# Nanobody substitutions at a helix and its neighbouring loops on a mycobacterial oxidase-family protein

A histidine on a short helix marked the site studied here, on a pyridoxamine 5'-phosphate oxidase family protein from Mycobacteriales. The binder was a nanobody, numbered sequentially along its chain. All structures and binding outcomes below were computed, and none was measured.

Target: MVRALLDVEITELLQADTVARLATIDPDGYPHVTPIWFLWTADAFHFTSYRDRPHLDRIHADPRVGLVIDIEDELRADGERPNRQVRVTGDAVLTPDTDYLWTDRIRAKYLGAAGDRPRNRERILITVRPREIVAVASV

Starting nanobody: DVQLQESGGGLVQAGGSLRLSCAASGSTSGIKMMGWWRQAPGKEREFVARINRRGSTLLADSVKGRFTISIDSAENTLALQMNRLKPEDTAVYYCFAYVDRVYWGQGTQVTVSS

The predicted pose of the binder on its target:
């Protein structure tokens, strides 16, 4: 069975420290899926990566992306374990993550602090404003 | 490695047309895809169009119906025909080629006056 998520459930899911799965398209039309941390703010999904990651080259050649964020719920008395999920399609925009500003914000979400990692490599911000969002609980 | 050289930029009135070219040289046999991004003053780069080896194209929504991308495989030359140009099309246009990674050209300026 599938039901729509309430707005509060969508907010809760997008604020959770679950890992997003980001899909990118290669030149032959095959999807590639990368586990990646995200931040939802300002009506967009934000991700960061080092400049030389293959998914960035794929986005440069074809900016259409997909992503999913999900959580498994607790086992219910009826024997079902719902999965709450947000599925998104959109076009990615790539910009420098100047001073690791977005990397720090994302790390704070997942780790509680930005950390003190070396900043000697360029990181790229991936911004996805949704074309379509589907938010459901499914069993 | 692949080297890319853009040409055909310039100044044009709104409603006018320009044709950009991008010549690829070097190790060109491995090129899987070519295309264009652009960067307007004070803005981030944005995708414009790409074409793969089979001739399949993708254009950004903002240019669909106005721009056409093509490749002359005999000359290894990518072209972008830009029609009904608008002031918001003003940007530096960068050619790219995808081999094992993306290679970029130096860019060519397009200025559309109102």
């Amino acid at each position: 069975m599938v039901r729509a998520l309430l707005d509060v459930e969508i907010t809760e899911l997008l604020q959770a420290d679950t890992v997003a799965r980001l899909a990118t398209i290669d030149p032959d039309g095959y999807p590639h899926v990368t586990p990646i941390w995200f931040l939802w703010t300002a009506d967009a999904f934000h991700f960061t990566s080092y400049r030389d990651r293959p998914h960035l080259d794929r986005i440069h050649a074809d900016p259409r992306v997909g992503l999913v964020i999900d959580i498994e719920d607790e086992l219910r008395a009826d024997g079902e374990r719902p999965n709450r999920q947000v599925r998104v399609t959109g076009d990615a925009v790539l910009t420098p993550d100047t001073d690791y500003l977005w990397t720090d914000r994302i790390r704070a979400k997942y780790l509680g602090a930005a950390g003190d990692r070396p900043r000697n490599r360029e990181r790229i911000l991936i911004t996805v404003r949704p074309r379509e969002i589907v938010a459901v609980a499914s069993v | 490695d692949v080297q890319l050289q853009e040409s055909g930029g310039g100044l044009v009135q709104a409603g006018g047309s320009l044709r950009l070219s991008c010549a690829a040289s070097g190790s060109t046999s491995g090129i899987k895809m070519m295309g264009w991004w652009r960067q307007a003053p004070g803005k981030e780069r944005e995708f414009v169009a790409r074409i793969n080896r089979r001739g399949s194209t993708l254009l950004a929504d903002s240019v669909k119906g106005r721009f056409t991308i093509s490749i002359d495989s005999a000359e290894n030359t990518l072209a972008l025909q830009m029609n009904r140009l608008k002031p918001e099309d003003t940007a530096v246009y960068y050619c790219f080629a995808y081999v094992d990674r993306v290679y970029w050209g130096q860019g060519t300026q397009v200025t559309v006056s109102s």

That histidine, target H60, lay against nanobody W37, V102 and W104. The target's D57 and A61 shared its helix, while P27, D28, D62 and P63 sat in loops and R64 on a strand. Each mutant was compared with the template, the best design up to that point.

## 1. M33A

M33, in CDR1, rested against target P27 and A61. The M33A mutant was predicted to bind far more avidly than the starting design and became the template.

Alanine kept the P27 contact and gave up A61. In CDR2, R50 gained a hydrogen bond to the target's A61 backbone, R53 a salt bridge to D28, and L58 a contact with D62. The smaller side chain probably let CDR2 settle closer.

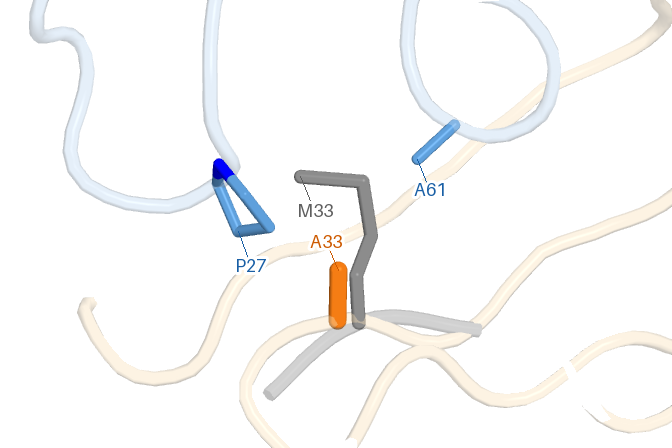
M33A beside target P27 and A61, with the old side chain in gray, the new one in orange and target residues in blue. Dashes in these pictures mark polar contacts in a single prediction; a bond that most other predictions lack is treated as absent in the text.

## 2. N52T and R53S

In CDR2, N52 hydrogen-bonded to the backbone of target P27, and R53 paired with target D28. With both substitutions, binding was expected to increase, and the pair was carried forward.

T52 leaned on P27, while S53 had no lasting target contact. Threonine's methyl group may have suited the proline ring, but the contacts did not readily explain a gain after losing those polar interactions.

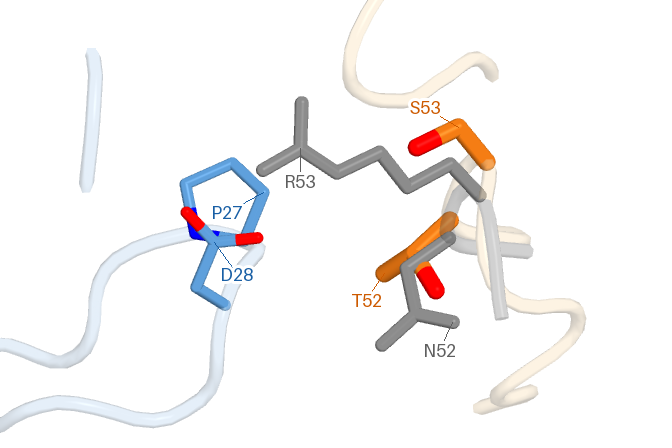
N52T and R53S with target P27 and D28.

## 3. G30S, A33I and T52D

G30 in CDR1 lay clear of the target, whereas A33 and T52 both touched its P27. For this mutant, predicted affinity declined sharply, and the template was kept.

S30 stayed clear, I33 reached target P27 and A61, and D52 lost P27. R50 let go of target A61, and L58 of D62. Renewed bulk at position 33 may have pushed CDR2 away, though a carboxylate at 52 was also a poor partner for proline.

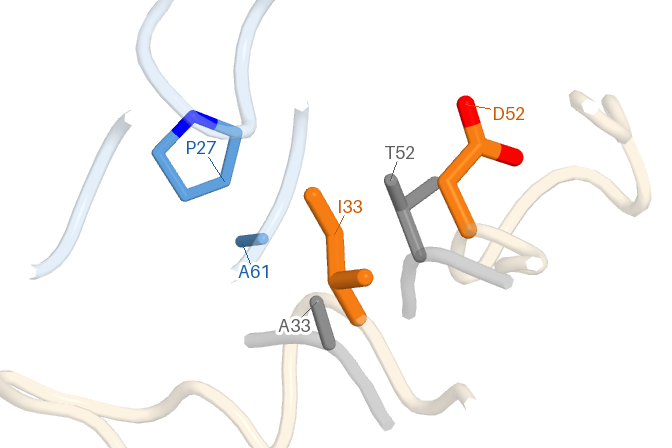
A33I and T52D with target P27 and A61.

## 4. L58M and R101H

L58 in CDR2 lay against target D62 and R64, and R101 in CDR3 only grazed target D57. After L58M and R101H, the nanobody was predicted to bind much more loosely, so neither was kept.

M58 and H101 touched the same residues as their predecessors, leaving the loss unexplained by contacts. Flexible methionine may have fitted less snugly than branched leucine.

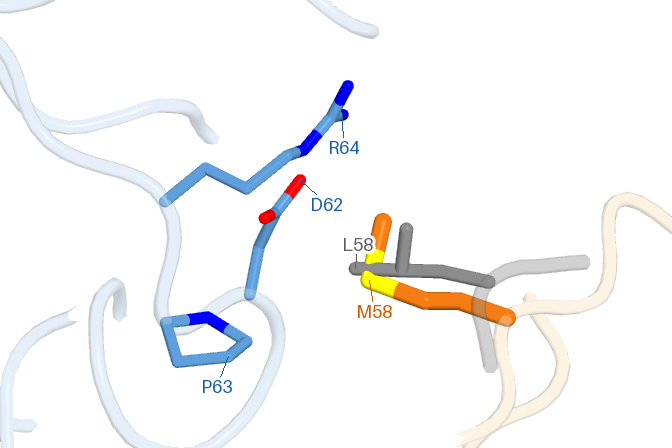
L58M with target D62, P63 and R64.

## 5. M34S, S56D and Y98L

M34 in CDR1 and S56 in CDR2 had no persistent target contacts, while Y98 in CDR3 spread across target P27, D57, R58 and A61. The computed outcome was positive for binding, and this mutant became the template.

L98 retained only P27 and D57, and S34 and D56 stayed off the target. Framework W37 gained a contact with target P63. Trimming the tyrosine may have eased the fit, but the credit could not be divided among the substitutions.

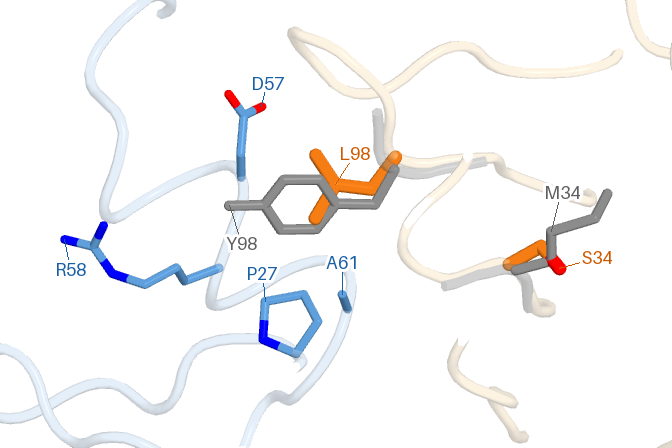
Y98L and M34S with target P27, D57, R58 and A61.

## 6. L58E, R101K and V102N

L58 covered target D62 and R64, and R101 brushed D57. V102, in CDR3, touched target D57 and H60 and hydrogen-bonded to D57 through its backbone. This mutant was predicted to bind far less avidly than the template and was dropped.

No reliable binding arrangement emerged. Glutamate could have been repelled by target D62, and asparagine removed a nonpolar surface beside H60, but both explanations remained conjecture.

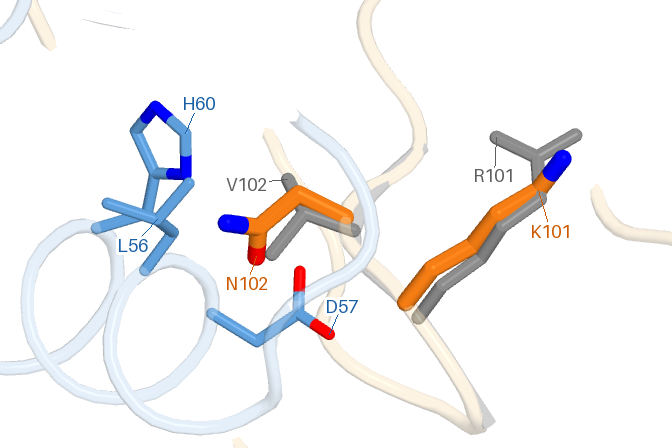
V102N and R101K, overlaid on the template's pose, with target L56, D57 and H60.

## 7. A33T, R54Y and D100W

A33 touched target P27, and D100 in CDR3 skimmed D57. R54 in CDR2 held target D28 through a salt bridge and a backbone hydrogen bond. With these substitutions, binding was expected to decrease, and the template stood.

T33 touched A61 instead of P27, Y54 hydrogen-bonded to the P27 backbone, and W100 remained peripheral. L98 gained target A61, but R50 lost it, and T52 lost P27. The missing salt bridge and a larger residue 33 were both plausible causes.

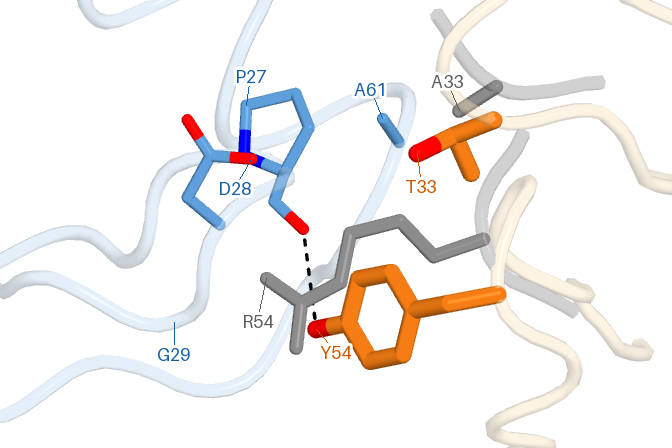
A33T and R54Y with target P27, D28, G29 and A61.

## 8. R50I, T52F and L58I

R50 formed a salt bridge with target D62 and lay against A61, hydrogen-bonding to its backbone, despite the nearby positive charge of target R64. T52 touched P27, and L58 touched D62 and R64. For this CDR2 mutant, modelled affinity declined steeply, and it was set aside.

The nanobody could not be placed with confidence. Isoleucine could supply none of arginine's polar side-chain interactions, and phenylalanine may have crowded target P27.

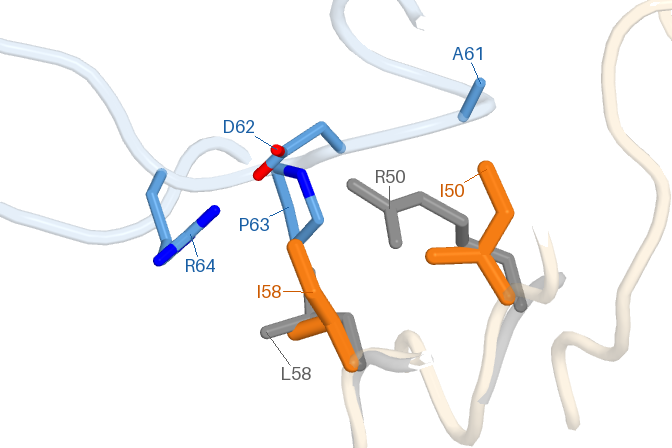
R50I and L58I, overlaid on the template's pose, with target A61, D62, P63 and R64.

## 9. K32Y and L58H

K32 in CDR1 rested on target P27, and L58 on D62 and R64. After K32Y and L58H, the nanobody was predicted to bind more loosely, leaving the template unchanged.

Y32 kept P27 and added contact and a hydrogen bond with target D28. H58 touched and hydrogen-bonded to target R64 but left D62. The new hydrogen bonds, which would compete with water, perhaps failed to repay the loss of leucine's fit.

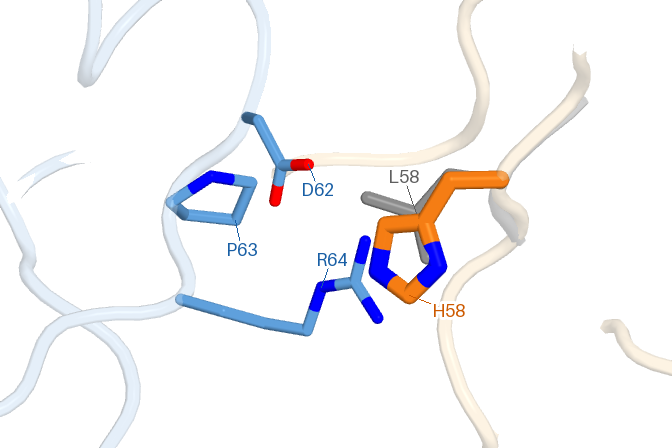
L58H with target D62, P63 and R64.

## 10. A33V, F96G and R101K

A33 met target P27, F96 in CDR3 lay against H60 and A61, and R101 was at the edge of D57. The computed outcome was strongly negative for binding, and nothing was carried forward.

No dependable model of the complex was obtained. Glycine probably left a cavity against the target helix, and valine may have crowded the space near P27.

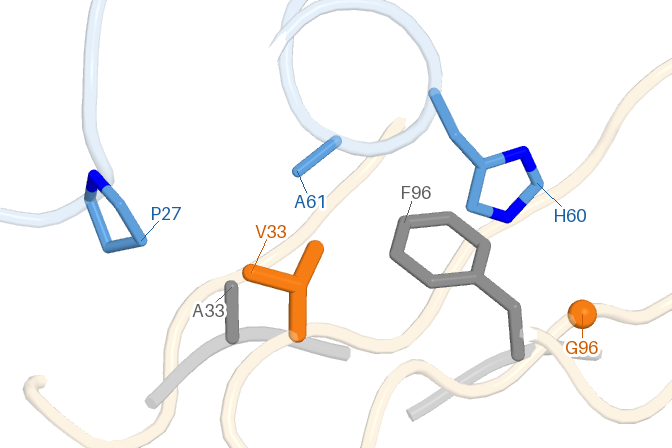
A33V and F96G with target P27, H60 and A61.

## 11. R101H

R101, with its glancing contact to target D57, was now replaced alone. The R101H mutant was predicted to bind about as well as the template, which was retained.

H101 likewise only grazed D57, suggesting that arginine mattered little here. This also pointed to L58M as the likely source of the large loss in mutant 4.

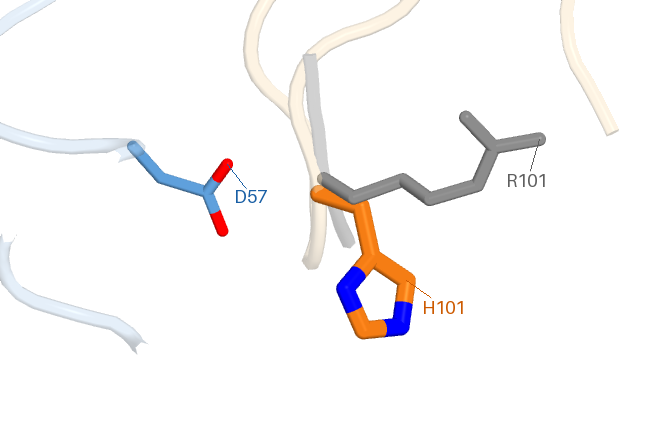
R101H with target D57.

## 12. R54S, F96N and D100K

R54 gripped target D28, F96 covered H60 and A61, and D100 brushed D57. With these substitutions, binding was expected to decrease greatly, and the mutant was discarded.

S54 lost the target, and K100 stayed marginal. N96 traded the ring's packing for a hydrogen bond to the target's H60 backbone, while L98 picked up A61. These gains apparently could not replace the salt bridge and the aromatic surface together.

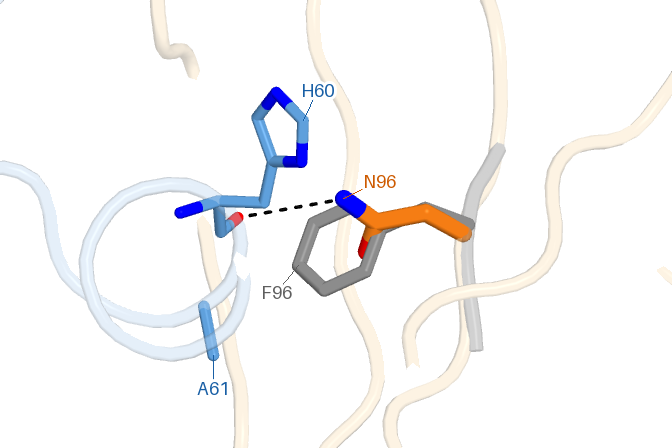
F96N with target H60 and A61.

## 13. R54N and L58P

In CDR2, R54 paired with target D28, and L58 lay over D62 and R64. For this mutant, predicted affinity fell steeply, so the template remained.

Its position on the target was uncertain. Asparagine lacked the charge to pair with D28, and proline may have distorted the nanobody backbone as well as removing leucine's reach.

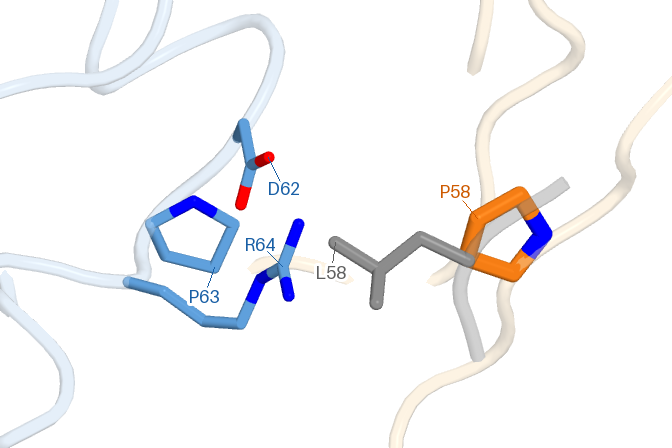
L58P with target D62, P63 and R64.

## 14. L58N and V102R

L58 contacted target D62 and R64, while V102 sat against D57 and H60. After L58N and V102R, the nanobody was expected to bind far more loosely, and neither was adopted.

No convincing docked structure resulted. Both substitutions put polar groups where aliphatic side chains had met the target, and arginine may have been too long to fit beside the helix.

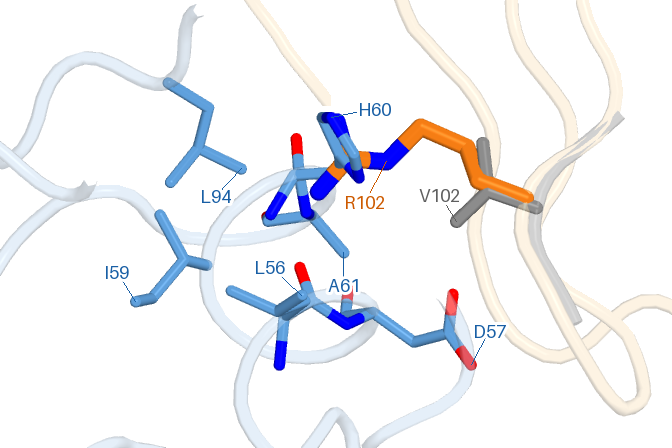
V102R, overlaid on the template's pose, with target L56, D57, I59, H60, A61 and L94.

## 15. F96Y

The ring of F96 lay against target H60 and A61. For F96Y alone, the computed outcome was strongly negative for binding, and phenylalanine was kept.

Y96 preserved that packing and added a hydrogen bond to the H60 backbone, so the contacts gave no direct explanation. The hydroxyl may have been costly to bury or have nudged the helix out of its best fit.

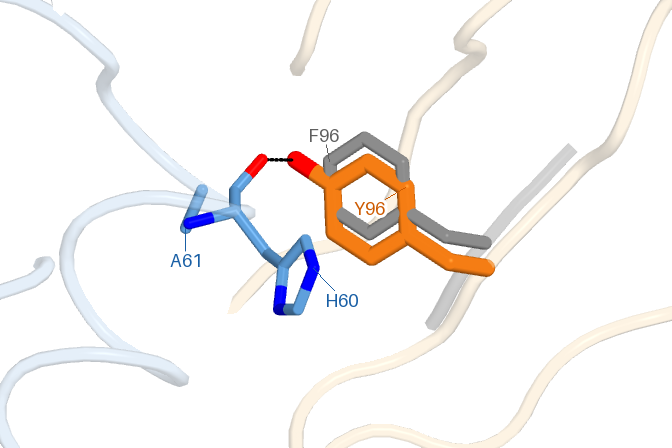
F96Y with target H60 and A61.

## The resulting design

Mutant 5 was the best overall, carrying M33A, M34S, N52T, R53S, S56D and Y98L. Its interface was modelled with confidence, and it was predicted to bind far better than the starting nanobody.

Final nanobody: DVQLQESGGGLVQAGGSLRLSCAASGSTSGIKASGWWRQAPGKEREFVARITSRGDTLLADSVKGRFTISIDSAENTLALQMNRLKPEDTAVYYCFALVDRVYWGQGTQVTVSS

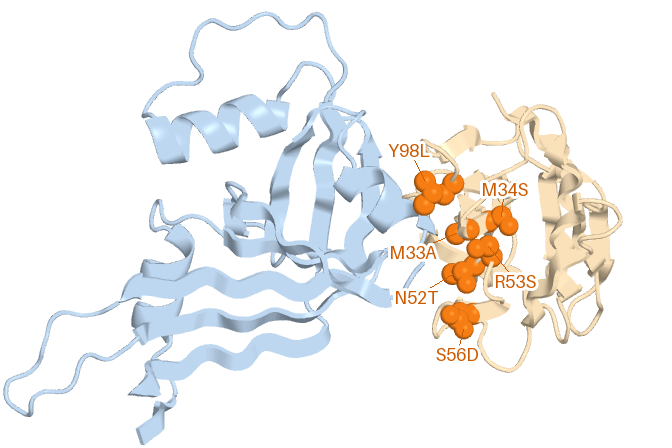
The whole final complex, with the target in pale blue, the nanobody in pale orange and side chains differing from the start as orange spheres.

## What the predictions favored

Around target H60 and A61, the predictions favored a largely nonpolar surface built from nanobody W37, F96, V102 and W104, with W37 and F47 covering target P63. Position 96 called for phenylalanine, and even an added hydroxyl was disfavored.

At target P27, they favored a small alanine at nanobody position 33, accompanied by K32, T52 and L98. Every design with a larger residue 33 ranked below its alanine counterpart, although only the methionine comparison was isolated.

The favored design answered target D62 and D28 with nanobody R50 and R54, and its framework E44 and D61 paired with target R129 and R131. Leucine was preferred at nanobody position 58, over target D62 and R64: every mutant replacing it did worse, though each carried other substitutions. Position 101 tolerated histidine.

The predictions thus argued against adding bulk at 33, removing the arginines facing the target's aspartates, or trading well-fitted nonpolar side chains for extra hydrogen bonds.